The target is a bacterial protein containing an AbiEi antitoxin C-terminal domain. Its site consists of a beta strand near the start of the chain and the helices beside it.

Target sequence: MVRFLWCILKVSSPALTMLDLVKYESSVGYLERSAKVIYELAEVVEVDELEPLFPLFSTRALQRLEYILEKVVQESRLHPAVFSFLKDHTLKYIPLISNYDGIVIERDDKWKIDVNEEMQIEV

Starting binder, a 64-residue miniprotein: QYYNIPIILDYSDKSEKSLLKQMKKLLKKKAKKILKGKKKGAITGWVDYNMPSLKKQAKAVLKQ

Computed backbone of the complex, before any changes:
């Protein structure tokens, strides 16, 4: 006998997902996959959906998001909003990949990111 | 921050595996509308990100 149930699925919005993906990073592979998802979600996310979430996340998470948007995926609609929010904050150097002791290849002075692994995504 | 998506589940099997499979399929279908038909990678990535939550929600349905 077939029985049907109504229920509500609760899911993270695309904007929240973008920020949650940079909230925790643990490996090179995870962050590269996250950057690909962030790039594609950015095409459908509006600034007014993303900005209200910025105060809910750490400066470190926002530094990584800005670096990914501007430098890794070369996105141009959303990253200025992240920049505008961060400009009033004191930033400290953080590793791009926090659980990885690889050699720092490059230091991004604008966003205070120690690039300890090259990231490449297919667009 | 969170979307509340109304769905109808076939509850004949009463298993977490069956419910999760249906939830994933329904979410993928809704993702085409929510992401406005954007690239398959975005749909897959967004659905995969939500999978731990869907598993928890499937377990919750079984407890009622």

The binder's first strand pairs with the target's strand through backbone hydrogen bonds, and its two helices and their connecting loop cover the neighbouring surface. All structures and binding changes here come from a computational model, not from measurement. Each step makes replacements in the binder and is compared with the current lead, initially the starting design.

## Step 1: position 50

We begin with asparagine 50 to phenylalanine. In the binder's second helix, Asn50 touches target Val11 and hydrogen-bonds to the backbone of target Ser12.

Predicted affinity decreases, so the current lead stays. The ring rests against both target residues but cannot form the hydrogen bond, which probably matters more than added bulk.

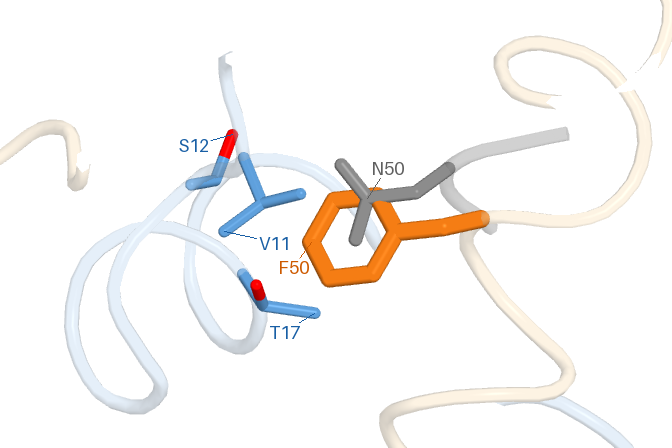
Asparagine 50 to phenylalanine near target Val11, Ser12 and Thr17, with the old side chain gray, the new one orange and the target blue. Here and below, any dashes link polar atoms that lie close in one sampled model; the text counts only contacts that most of the models share.

## Step 2: positions 35, 38 and 54

The replacements are leucine 35 to arginine, lysine 38 to glutamine and leucine 54 to glycine. In the loop, Leu35 touches target Pro14 and Leu41, and Lys38 touches target Val44. Helical Leu54 meets target Leu9.

The variant is predicted to bind worse and is dropped. Arg35 reaches target Val44 and forms a salt bridge with target Glu43, but Gln38 has no stable partner and Gly54 only grazes the target. Lost hydrophobic packing may outweigh the new charge pair.

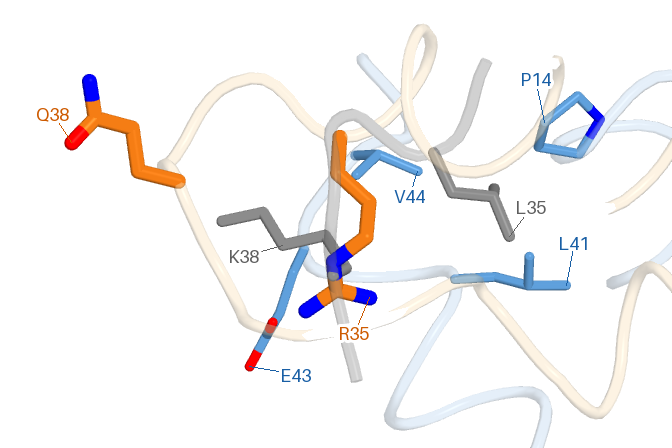
Leucine 35 to arginine and lysine 38 to glutamine, with target Pro14, Leu41, Glu43 and Val44.

## Step 3: positions 1, 9 and 38

Next come glutamine 1 to methionine, leucine 9 to tyrosine and lysine 38 to leucine. Gln1 hydrogen-bonds to target Ser13 and touches target Leu53. Binder Leu9 pairs with target Leu5 and touches target Cys7, while Lys38 meets target Val44.

Estimated affinity is close to that of the current lead, which is retained. The backbone bonds survive and Met1 leaves target Leu53. Tyr9 spreads over target Leu5, Trp6 and Cys7, and Leu38 adds target Leu41. Extra contact evidently need not improve the prediction.

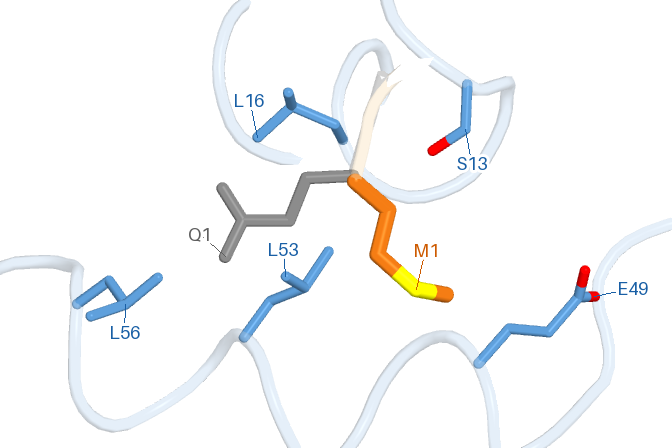
Glutamine 1 to methionine, with target Ser13, Leu16, Glu49, Leu53 and Leu56.

## Step 4: positions 9, 45 and 57

This step combines leucine 9 to valine, glycine 45 to tryptophan and glutamine 57 to histidine. Binder Leu9 touches target Cys7. In the second helix, Gly45 grazes target Val37, while Gln57 touches target Leu9 and Lys10, hydrogen-bonding to the latter's backbone.

Computed affinity falls, and the set is discarded. Val9 loses its Cys7 contact and His57 lacks the hydrogen bond. Trp45 covers target Thr17, Leu21 and Val37, but binder Tyr49 loses the first two, suggesting that the rings compete for space.

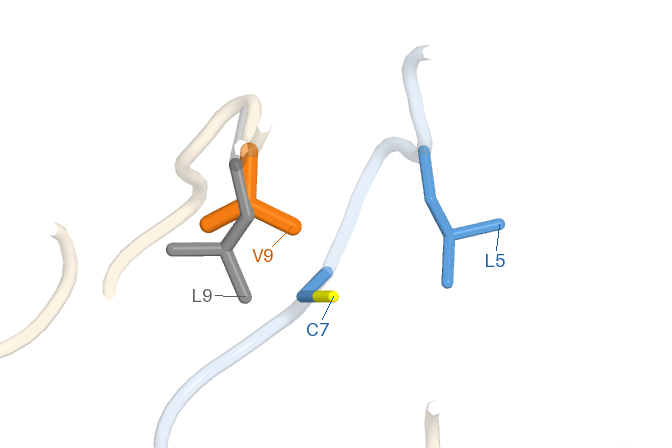
Leucine 9 to valine, with target Leu5 and Cys7.

## Step 5: position 34

Isoleucine 34 to threonine alters a residue in the first helix that rests on target Pro14.

The model has this variant binding no differently, and the current lead stands. Thr34 leaves the proline and only brushes target Val44, so the original contact appears dispensable.

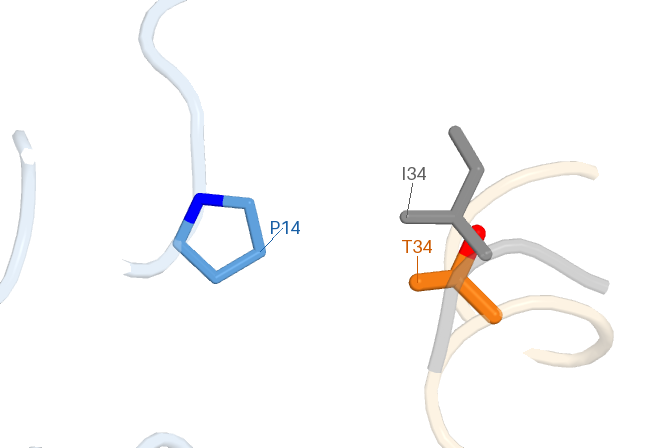
Isoleucine 34 to threonine, with target Pro14.

## Step 6: positions 38, 49 and 57

Here we have lysine 38 to serine, tyrosine 49 to asparagine and glutamine 57 to tyrosine. Lys38 touches target Val44, and Gln57 bonds to the target's Lys10 backbone. Helical Tyr49 covers target Ser12, Thr17, Asp20 and Leu21, hydrogen-bonding to the aspartate.

Estimated affinity stays near the current lead's, and nothing is carried forward. Ser38 has no lasting contact, Asn49 retains only target Thr17, and Tyr57 only target Leu9. The lost hydrogen bonds may be inessential, or offset by new packing elsewhere, such as binder Val61 on target Leu5.

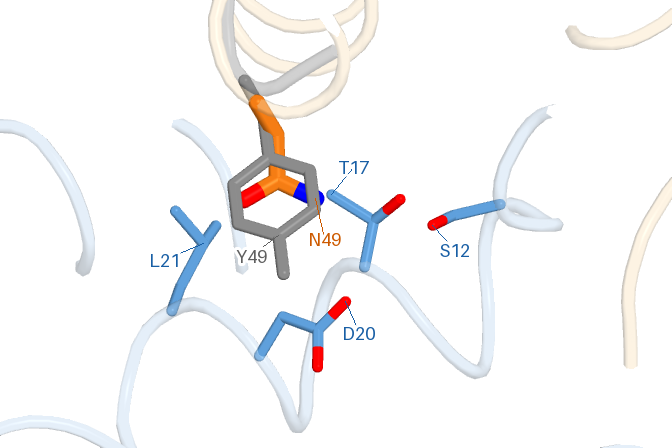
Tyrosine 49 to asparagine, with target Ser12, Thr17, Asp20 and Leu21.

## Step 7: positions 5, 9 and 27

Consider isoleucine 5 to methionine, leucine 9 to arginine and leucine 27 to valine. Binder Ile5 and Leu9 belong to the paired strand and touch target Val11 and Cys7 respectively. Leu27, in the first helix, also meets Val11.

Predicted affinity drops sharply, and the variant is rejected. The model cannot place it reliably, leaving no contacts to interpret. Disturbing the packing around Val11 while putting a charge on a hydrophobic surface is a plausible cause.

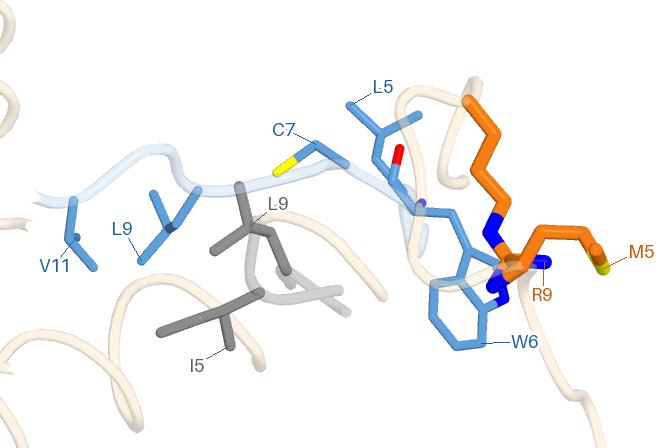
Leucine 9 to arginine and isoleucine 5 to methionine, laid onto the earlier design's pose, with target Leu5, Trp6, Cys7, Leu9 and Val11.

## Step 8: position 7

Isoleucine 7 to alanine falls in the middle of the binder's strand. Ile7 pairs with the backbone of target Cys7 and touches both that residue and target Leu9.

The variant is predicted to bind better and becomes the current lead. Ala7 keeps the pairing and the Leu9 contact, while binder Gly41 gains a backbone hydrogen bond to target Glu40. A smaller side chain may let the binder settle more comfortably.

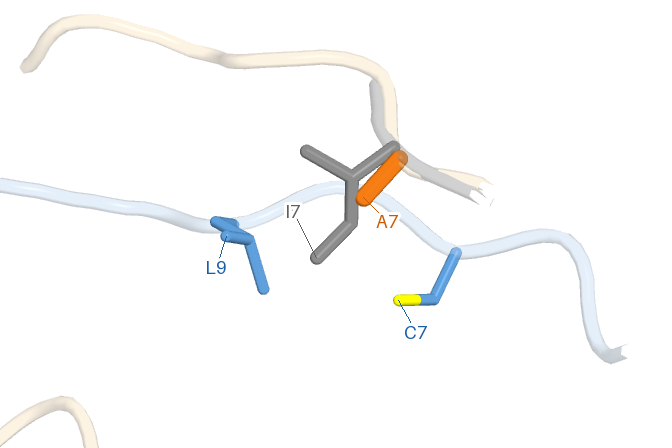
Isoleucine 7 to alanine, with target Cys7 and Leu9.

## Step 9: positions 8, 38 and 49

The replacements are isoleucine 8 to lysine, lysine 38 to alanine and tyrosine 49 to methionine. Binder Ile8 lies against target Phe4 and Trp6, and Lys38 now has no regular partner. Tyr49 touches target Ser12, Thr17 and Asp20, hydrogen-bonding to the last.

Estimated affinity is higher, and all three pass into the current lead. Lys8 keeps both aromatic neighbours, which suit its long chain and positive tip. Ala38 meets target Val44, and Met49 gives up the hydrogen bond but lies on target Thr17, Asp20 and Leu21. Better nonpolar fit may explain the gain, though no replacement can be credited alone.

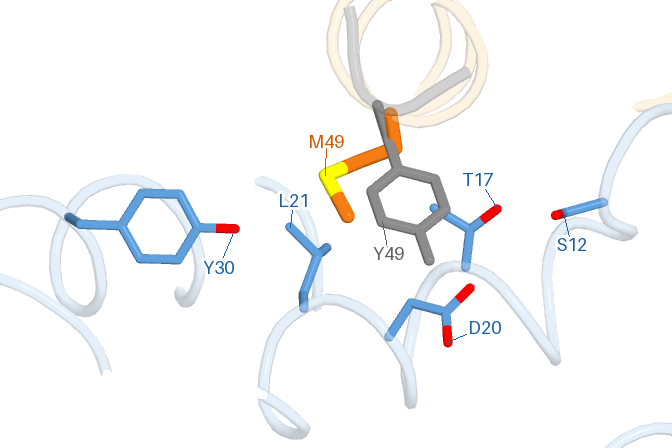
Tyrosine 49 to methionine, with target Ser12, Thr17, Asp20, Leu21 and Tyr30.

## Step 10: positions 23, 54 and 57

Now come methionine 23 to leucine, leucine 54 to phenylalanine and glutamine 57 to serine, all in helices. Met23 touches target Leu9, Leu54 skims target Lys10 and Val11, and Gln57 bonds to the Lys10 backbone.

Predicted affinity declines, so the current lead is kept. Leu23 preserves its contact, Phe54 packs against target Leu9 and Val11, and Ser57 disengages. Crowding by the ring may contribute, since the same hydrogen bond was lost without net cost in step 6.

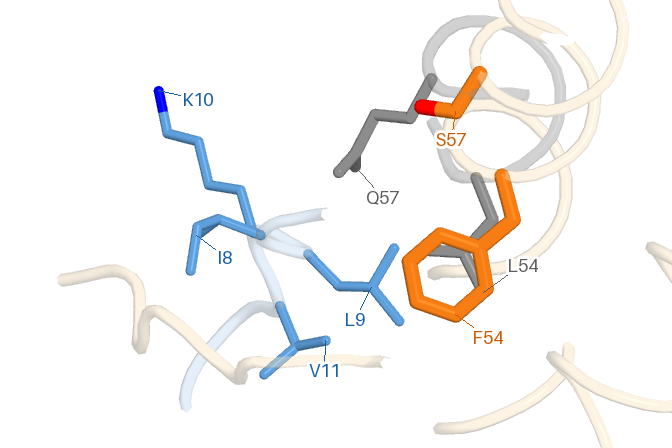
Leucine 54 to phenylalanine and glutamine 57 to serine, with target Ile8, Leu9, Lys10 and Val11.

## Step 11: position 42

Alanine 42 to valine lies early in the second helix. Ala42 sits against target Glu40 and Leu41, its backbone hydrogen-bonding to the glutamate.

Modelled binding is far worse, and valine is not adopted. Val42 touches the same residues but loses the hydrogen bond, and the salt bridge from binder Lys39 to target Glu43 disappears. The branched side chain probably pushes this close-fitting region out of place.

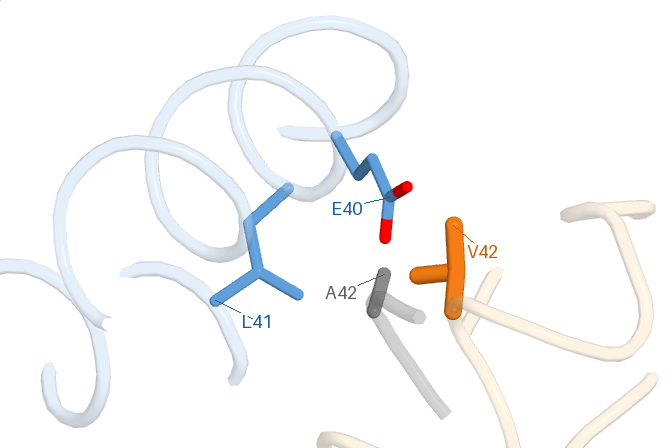
Alanine 42 to valine, with target Glu40 and Leu41.

## Step 12: position 6

Proline 6 to tryptophan changes a strand residue that touches target Ile8.

Estimated affinity is much the same, leaving the current lead in place. The new ring spans target Trp6, Cys7 and Ile8, so there seems to be room here but little reward for filling it.

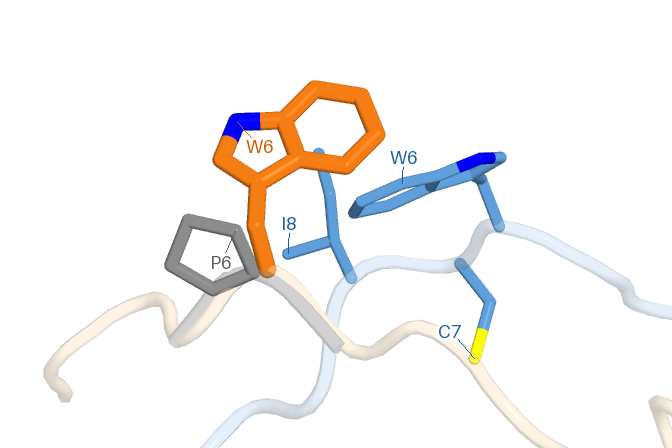
Proline 6 to tryptophan, with target Trp6, Cys7 and Ile8.

## Step 13: positions 7, 26 and 34

This step brings alanine 7 to proline, leucine 26 to isoleucine and isoleucine 34 to glutamine. Ala7 pairs with target Cys7 and touches target Leu9. In the first helix, Leu26 grazes that leucine and Ile34 meets target Pro14.

Computed affinity decreases greatly, and the variant is set aside. Ile26 and Gln34 make no consistent contact. Pro7 touches target Cys7 and Leu9 but loses the backbone pairing. Lacking an amide hydrogen, proline is the likeliest cause, though it is not tested alone.

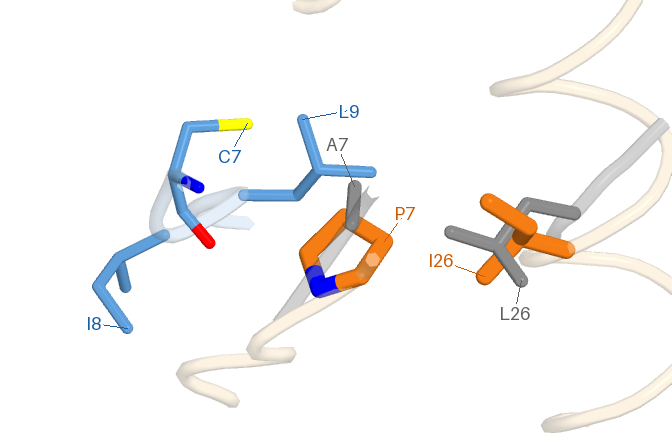
Alanine 7 to proline and leucine 26 to isoleucine, with target Cys7, Ile8 and Leu9.

## Step 14: position 41

Glycine 41 to histidine adds a side chain at the start of the second helix, where the backbone bonds to target Glu40.

Predicted binding is essentially unchanged, as is the current lead. His41 keeps that bond, adds another to Glu40 and touches target Lys36. The contacts do not explain why this brings no gain.

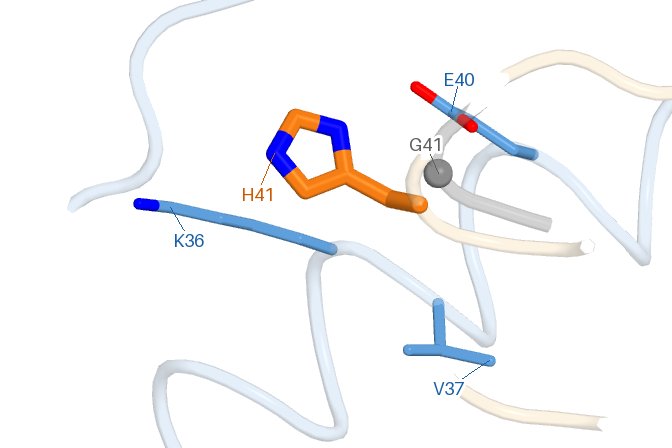
Glycine 41 to histidine, with target Lys36, Val37 and Glu40.

## Step 15: position 39

Lysine 39 to glutamate reverses a charge in the loop. Lys39 lies against target Glu40 and forms a salt bridge with target Glu43.

Estimated affinity is lower, so lysine stays. Glu39 still touches Glu40, but the bridge is gone, and the neighbouring acids probably repel one another.

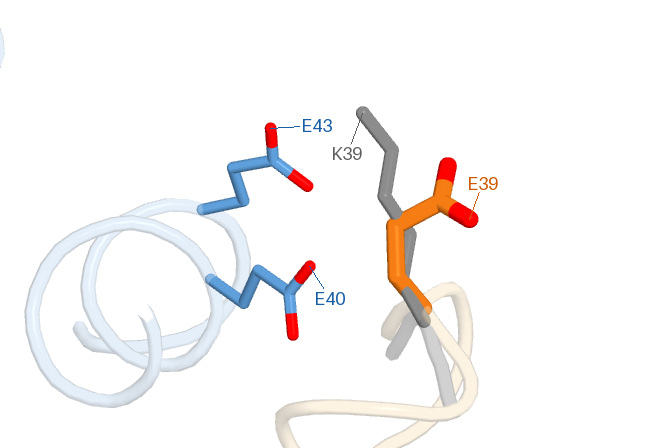
Lysine 39 to glutamate, with target Glu40 and Glu43.

## Step 16: position 39

Lysine 39 to tyrosine puts a neutral ring in place of the same partner of target Glu40 and Glu43.

Predicted affinity falls steeply, and the current lead holds. Tyr39 touches both glutamates without a salt bridge. Both replacements here point to a need for positive charge, although the contacts do not explain why tyrosine fares worse than glutamate.

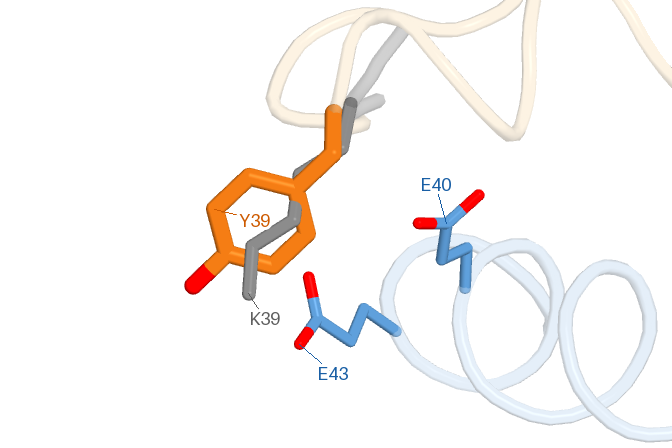
Lysine 39 to tyrosine, with target Glu40 and Glu43.

## What the target asks of a binder

The best design comes from step 9 and carries isoleucine 7 to alanine, isoleucine 8 to lysine, lysine 38 to alanine and tyrosine 49 to methionine. Its interface is modelled confidently, and it is predicted to bind far better than the start.

Final sequence: QYYNIPAKLDYSDKSEKSLLKQMKKLLKKKAKKILKGAKKGAITGWVDMNMPSLKKQAKAVLKQ

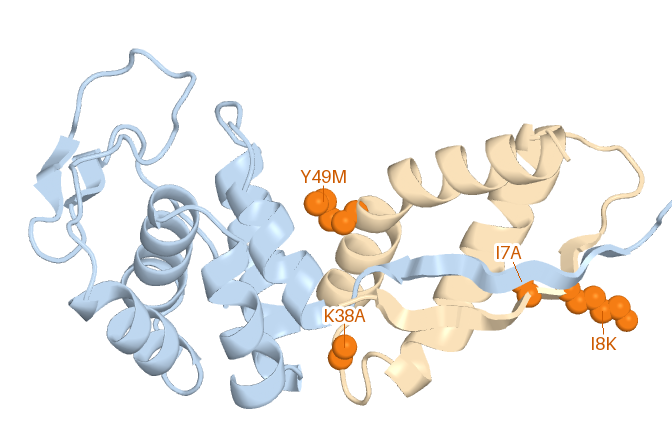
The final complex, with the target pale blue, the binder pale orange and the side chains that differ from the start as orange spheres.

The predictions favor unbroken backbone pairing through the odd-numbered binder positions from 1 to 11, with a small alanine at 7. Binder Ile5, Leu27 and Trp46 supply hydrophobic cover for target Val11, while Asn50 offers a polar group to the target's Ser12 backbone. At the target's acidic patch, Glu40 and Glu43, the model prefers a positive lysine at binder position 39 and a compact alanine at 42. Lys8, Ala38 and Met49 are favored as a set.

Binder positions 6, 34 and 41 tolerate the single replacements tried, without predicted benefit. The predictions argue against phenylalanine at 50, valine at 42 and loss of the positive charge at 39. With less certainty, because they came alongside other changes, they also disfavor proline at 7 and arginine at 9.